The target is a DUF6883 domain-containing protein from an unclassified Methylobacterium.

Target sequence: MRIQGEKIVGYLLNPMHPKGGSKAKFLLRFGFTAGQPNILADALVDHYVSAPDVQMIFDAVGSRRIVCEGPIKGVDGREPWIRSVWLIEEDLYGRLLTVIPLPARRNASS

Starting nanobody binder (VHH), numbered sequentially along the chain: DVQLVESGGGLVQPGGSLRLSCAASESIFRRHVMAWYRQGPGEQRELVAVILNNGETHYADSVKGRFTISRDNAKNMVYLLMSNLRPEDTAVYYCNRFLLPPWGQGTQVTVSS

Predicted structure:
Amino acid sequence: MRIQGEKIVGYLLNPMHPKGGSKAKFLLRFGFTAGQPNILADALVDHYVSAPDVQMIFDAVGSRRIVCEGPIKGVDGREPWIRSVWLIEEDLYGRLLTVIPLPARRNASS
Amino acid sequence: DVQLVESGGGLVQPGGSLRLSCAASESIFRRHVMAWYRQGPGEQRELVAVILNNGETHYADSVKGRFTISRDNAKNMVYLLMSNLRPEDTAVYYCNRFLLPPWGQGTQVTVSS
């Protein structure tokens, strides 16, 4: 998995970003900070490893993406749900494209 | 910490079949997307097959219709059934969690007359 530092600091944890500001406000609320970008990076890898919902998607030119929906563990211990999108690169790394907040989810209950 | 052991490789004639096995520790295997990769001589490692946690499978175009990935969660095993083997399938085959290190030693498959 490949997560660029500028993706974290300049986009995912930047509340002033024109497209990502609401995503940043979401992630900052759960204790992630731009001063410690590796904490979010590690949490995103853990989310990928254990995500219950995974899809593989192709675009028209043959690029492949993997889309993961599942919890991410916040610094504060809460586990909000996110969708992460990863591009599968030719050297077989998954490069993070984006993170999208999801509504609260329930695992099957009985 | 992470342990993966590939096996089942060998020398086979063109048109032959082999079944590769991957034994993984419970922490690797449980609920994770698993994959088979291969690397031929002087080539980059390439994706061969993927099995998602819901059982859905995906294959490289070069092996589609000939190879089958499967898993046995009770035994923490992943398999690759290879049929109608060709010389270009000659490679070291690796089993791993999809898009994650580490890489094991692999198992050699050689397709030659």

All structures and binding effects described here were computed, and none was measured.

## Step 1: V33F + N53W + L100M

In the starting binder, V33 (CDR1) lay against target V54, N53 (CDR2) hydrogen-bonded to the backbone of target A51, and L100 (CDR3) contacted target M1 and Y48. The calculation disfavored V33→F + N53→W + L100→M. No reliable binding mode emerged. The two aromatic rings may have crowded the interface, but the mutations' effects could not be separated.

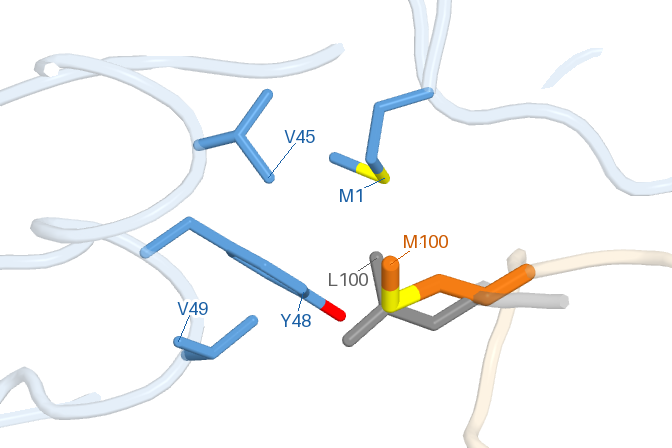
L100→M beside target M1, V45, Y48 and V49; in close-ups the old side chain is gray, the new one orange and target residues blue. The close-ups each come from a single predicted structure, whose polar contacts are dashed; the description keeps to bonds found in a majority of the models.

## Step 2: R31S + L99I + L100P

R31→S + L99→I + L100→P altered a CDR1 arginine that grazed target V49 and both CDR3 leucines. L99 had shared a backbone hydrogen bond with target M1 and nestled against M1, I88 and L92, next to L100 on target M1 and Y48. The predicted effect was strongly negative, and the complex could not be modelled reliably. Proline and β-branched isoleucine both restrict the backbone and may have distorted CDR3.

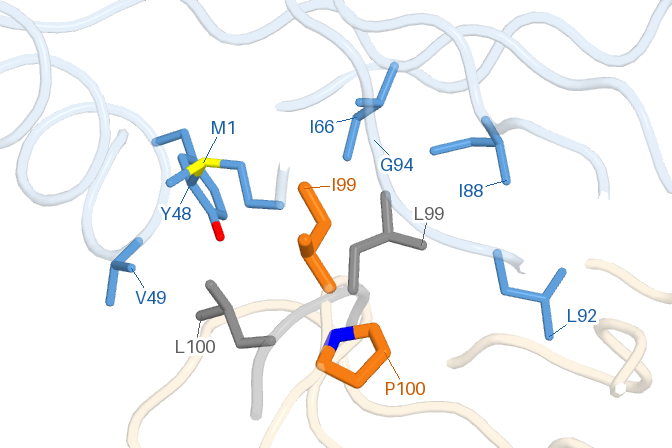
L99→I and L100→P near target M1, Y48, I88 and L92.

## Step 3: R31F + V50T + L99I

R31→F + V50→T + L99→I again changed binder positions 31 and 99, along with a CDR2 valine resting on target M56. The combination was predicted to be severely damaging and gave no dependable structure. Threonine brought a hydroxyl to a nonpolar contact, but L99→I, shared with step 2, was also a suspect.

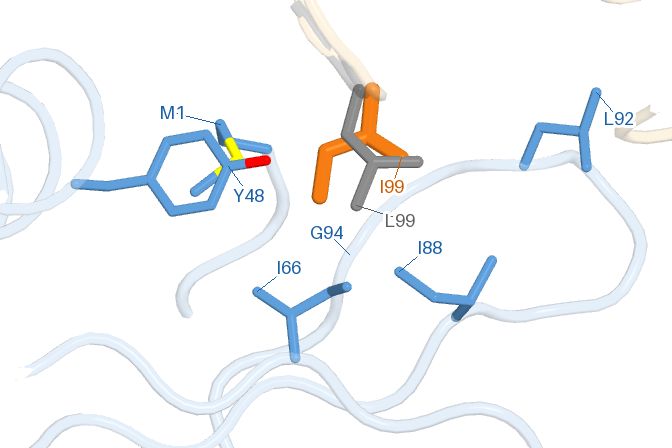
L99→I among target M1, Y48, I66, I88 and L92.

## Step 4: F29S

F29→S replaced a CDR1 phenylalanine that had no persistent contact with the target. It was computed to be favorable, and the variant became the parent sequence. The serine also stayed clear of the target, while binder framework residue L47 gained contact with target L92. The benefit was presumably indirect, perhaps through the conformation of CDR1.

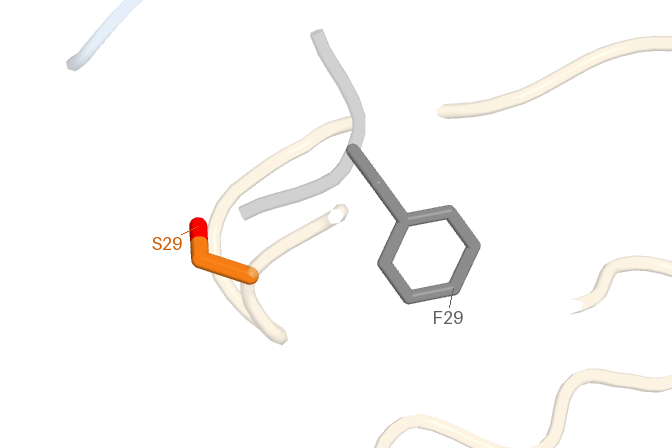
F29→S, with the old binder superposed on the new pose and no target residue close enough to draw.

## Step 5: L99K

In the new parent sequence, L99 kept its backbone hydrogen bond to target M1 and sat among target M1, Y48 and I88. L99→K was strongly disfavored by the calculation, which found no credible pose. Placing a charge among these largely nonpolar side chains probably carried a high desolvation cost.

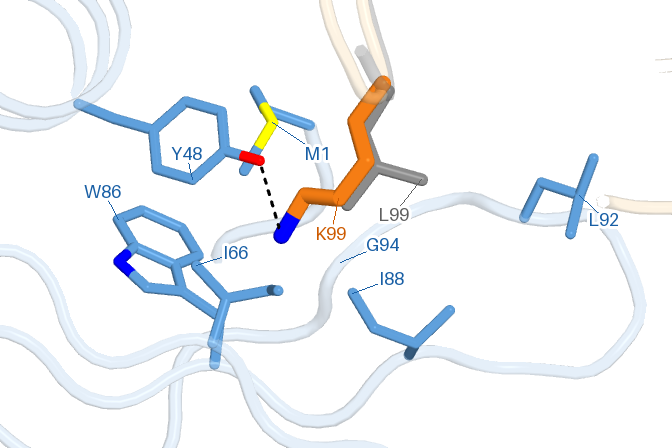
L99→K surrounded by target M1, Y48, I66, W86 and I88.

## Step 6: L100Y

L100→Y enlarged a CDR3 side chain that now only brushed target M1, V45 and V49. The predicted effect was large and negative, leaving the binder's placement uncertain. Such light contacts did not explain the result, though the site may lack room for a rigid phenol ring.

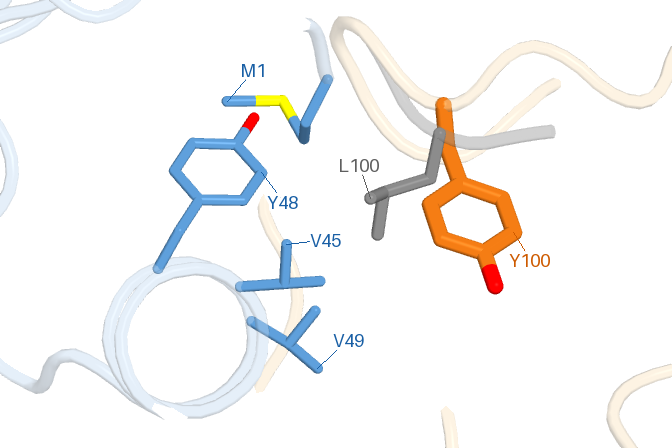
L100→Y near target M1, V45, Y48 and V49.

## Step 7: N53Y + R97S + L99I

Binder N53 hydrogen-bonded to the backbone of target A51 and P52 and leaned on V54. In CDR3, R97 skimmed target V49, and L99 lay as in step 5. N53→Y + R97→S + L99→I was computed to be highly unfavorable, without a trustworthy pose. Isoleucine at 99 had now featured in three sharply disfavored combinations, although none isolated it.

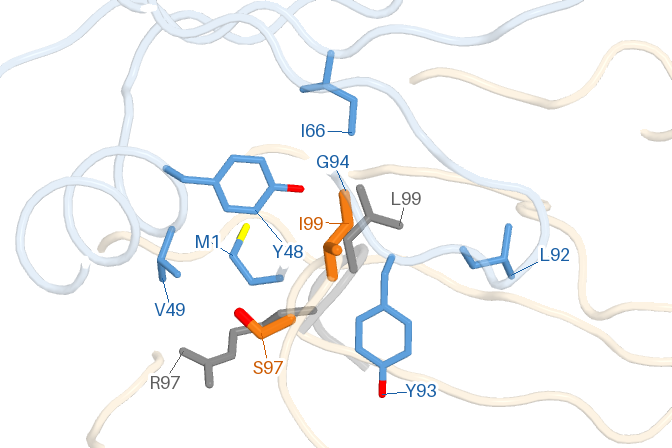
L99→I and R97→S near target M1, Y48, V49 and L92.

## Step 8: N53M

N53→M changed only the asparagine bonded to the backbone of target A51 and P52. This mutation was predicted to be damaging. Methionine lay against target P52 and V54 but formed neither hydrogen bond, and binder R45 replaced L47 on target L92. Nonpolar contact apparently could not substitute for an amide engaging the target's loop backbone.

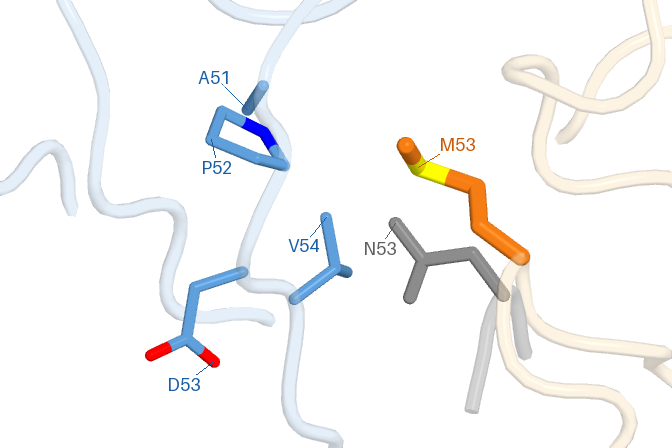
N53→M beside target A51, P52, D53 and V54.

## Step 9: R31S + L52F + P101G

Binder R31 lightly touched target V49, S50 and A51, L52 (CDR2) rested on target Q55, and P101 (CDR3) had no lasting contact. For R31→S + L52→F + P101→G, the predicted effect was negative. S31 grazed only target V49, F52 lay on target V54, and G101 remained unengaged. Binder L100 gained contact with target M1, but N53 lost its bond to target A51. The larger neighboring ring may have displaced N53, though no mutation could be singled out.

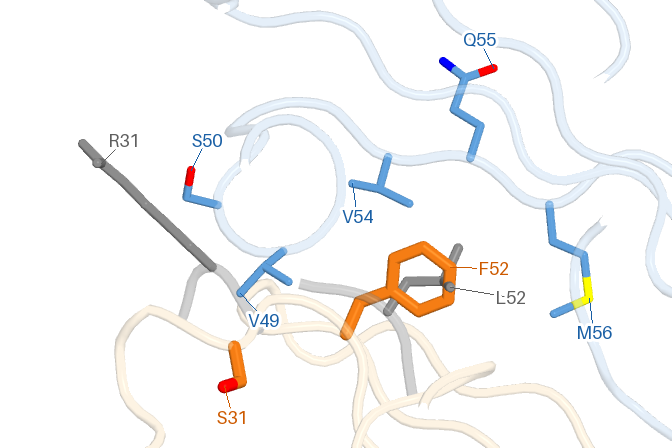
L52→F and R31→S near target V49, S50, V54, Q55 and M56.

## Step 10: L100R

L100→R put a long, charged side chain where leucine had skimmed target M1, V45 and V49. The calculation disfavored it heavily and settled on no reliable arrangement. Together with step 6, this suggested that the nonpolar site poorly accommodated larger, more polar residues.

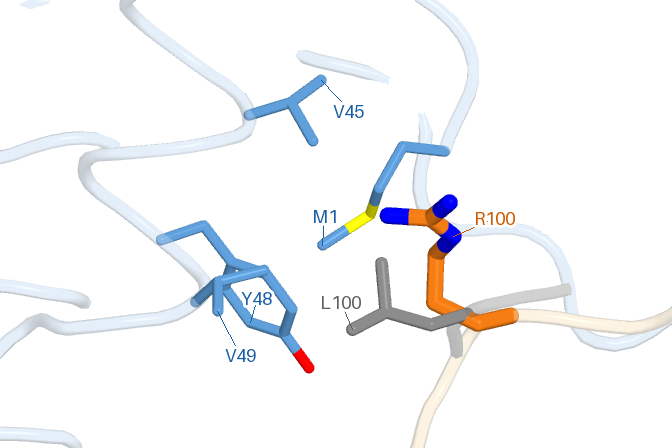
L100→R near target M1, V45, Y48 and V49.

## Step 11: H32N

H32→N replaced a CDR1 histidine in marginal contact with target V49. It was computed to be unfavorable. N32 nevertheless hydrogen-bonded to the backbone of target Y48, paired its own backbone with target V49, and contacted V49 and V54. Binder R31, L99 and L100 gained contacts with target V49, G94 and M1, respectively, while L47 left target L92 and N53 lost its bond to target A51. The added contacts evidently brought no net benefit, perhaps because a small polar residue suited the neighboring valines poorly.

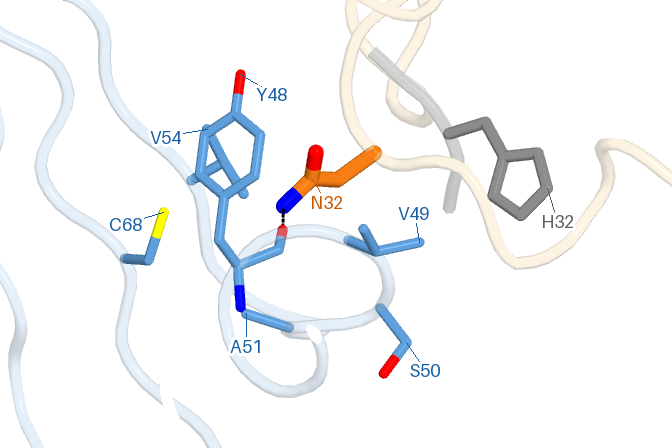
H32→N beside target Y48, V49, A51 and V54.

## Step 12: L99G

L99→G removed the binder side chain lodged against target M1, Y48 and I88. The mutation was predicted to be very damaging, and no convincing complex formed. Glycine could in principle keep the backbone hydrogen bond, so this result and step 5 pointed to a need for leucine's nonpolar bulk.

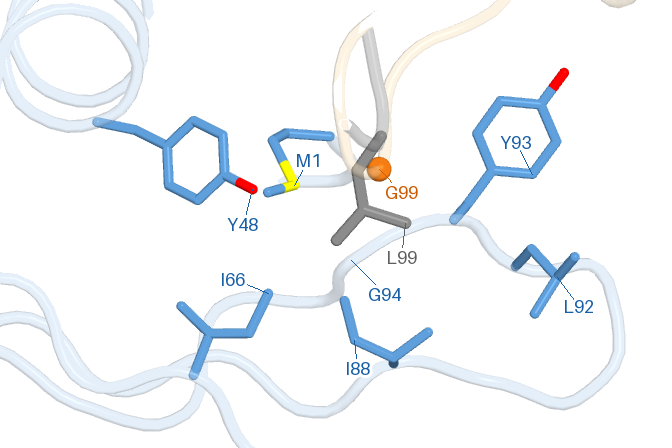
L99→G among target M1, Y48, I66, I88 and L92.

## Step 13: H32L + H58Y + F98L

Binder H32 grazed target V49, and H58 (CDR2) lay on target M56. F98 (CDR3) made a backbone hydrogen bond to target Y48 and contacted M56, I66 and I88. H32→L + H58→Y + F98→L was favored by the calculation, and all three mutations entered the parent sequence.

L32 still only brushed target V49, whereas Y58 covered both M56 and F58 of the target. L98 kept the hydrogen bond and the contact with target I66. Binder R45 and L52 gained contacts with target L92 and V54, respectively, and L99 stopped packing against target M1. Tyrosine's wider reach over the hydrophobic strand may have helped, but credit belonged to the set.

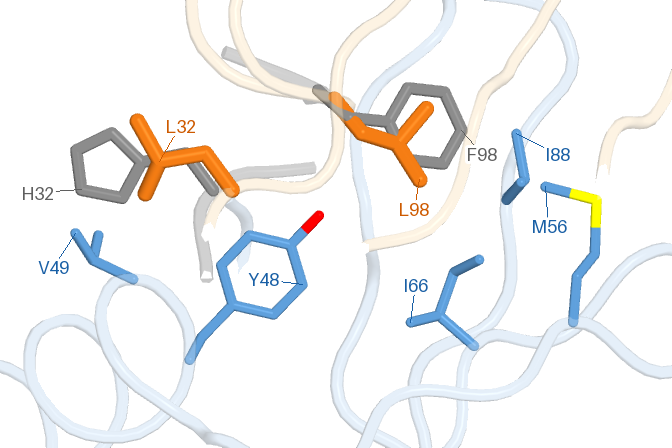
F98→L and H32→L near target Y48, V49, M56, I66 and I88.

## Step 14: N53S

N53→S shortened the binder side chain that, in this parent sequence, hydrogen-bonded to the backbone of target P52. The predicted effect was negative. Serine lost the bond and made only glancing contact with P52. Considered with the methionine of step 8, this implied that the position needed both polarity and sufficient reach.

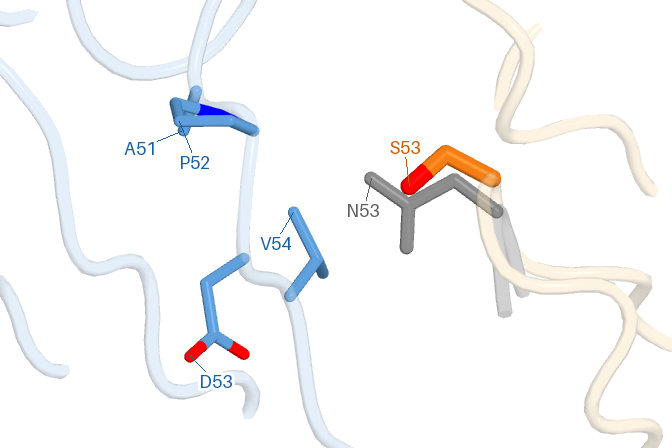
N53→S beside target A51, P52, D53 and V54.

## Step 15: L32F

L32→F enlarged the CDR1 residue lightly touching target V49. It was predicted to be tolerated, with essentially no change, and the parent sequence kept leucine. Phenylalanine met V49 more fully, so the site seemed to accept either hydrophobic residue without rewarding extra bulk.

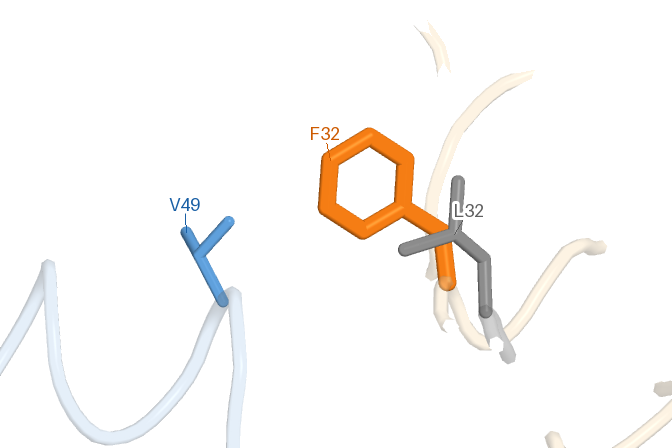
L32→F next to target V49.

## Step 16: P101R

P101→R replaced a CDR3 proline that made no sustained contact with the target. The mutation was predicted to be advantageous and joined the parent sequence. Arginine hydrogen-bonded to the backbone of target D91 and L92 and lay along Y93. Its length and guanidinium donors probably let it reach carbonyls that proline could not, extending the interface.

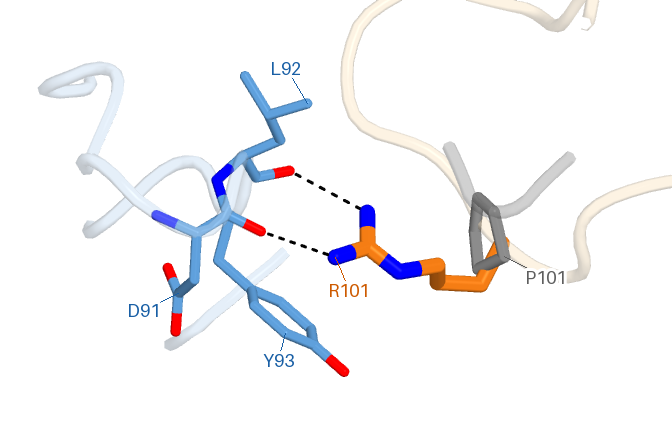
P101→R beside target D91, L92 and Y93.

## Step 17: R31N

R31→N altered a CDR1 arginine that by now had no regular contact with the target. The change was computed to be about neutral and was not retained. Asparagine was equally unengaged, consistent with a position outside the interface.

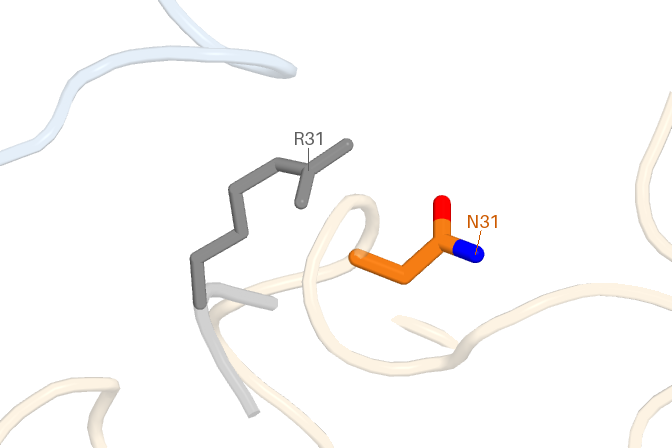
R31→N, with the old binder superposed on the new pose and no target residue near enough to draw.

## Final design and target preferences

The best design was that of step 16, carrying F29→S + H32→L + H58→Y + F98→L + P101→R. The calculation strongly favored it over the starting binder, although confidence in its modelled interface was only moderate.

Final sequence: DVQLVESGGGLVQPGGSLRLSCAASESISRRLVMAWYRQGPGEQRELVAVILNNGETYYADSVKGRFTISRDNAKNMVYLLMSNLRPEDTAVYYCNRLLLRPWGQGTQVTVSS

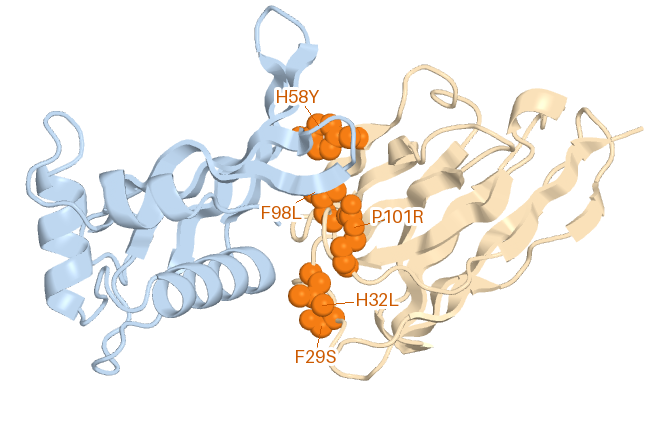
The final complex, with the target pale blue, the binder pale orange and side chains that differ from the start as orange spheres.

The predictions favored a largely hydrophobic interface with polar side chains aimed at the target's backbone. In the final CDR3, L98 contacted target I66 and hydrogen-bonded to Y48, L99 lay on target I88 and L92, and L100 on target M1 and Y48. Binder V33 and L52 covered target V54, V50 and Y58 covered target M56, and Y58 also reached target F58. Framework Y37 and R45 met target L92, while either leucine or phenylalanine at binder position 32 suited target V49. The preferred polar residues were N53, for the backbone of target A51 and P52, and R101, for that of target D91 and L92. Away from the interface, serine was favored over phenylalanine at binder position 29.

The calculations argued most strongly against lysine or glycine at binder position 99 and tyrosine or arginine at 100. They also disfavored methionine or serine at 53 and asparagine at 32. Isoleucine at 99 remained suspect, having been tested only in combinations.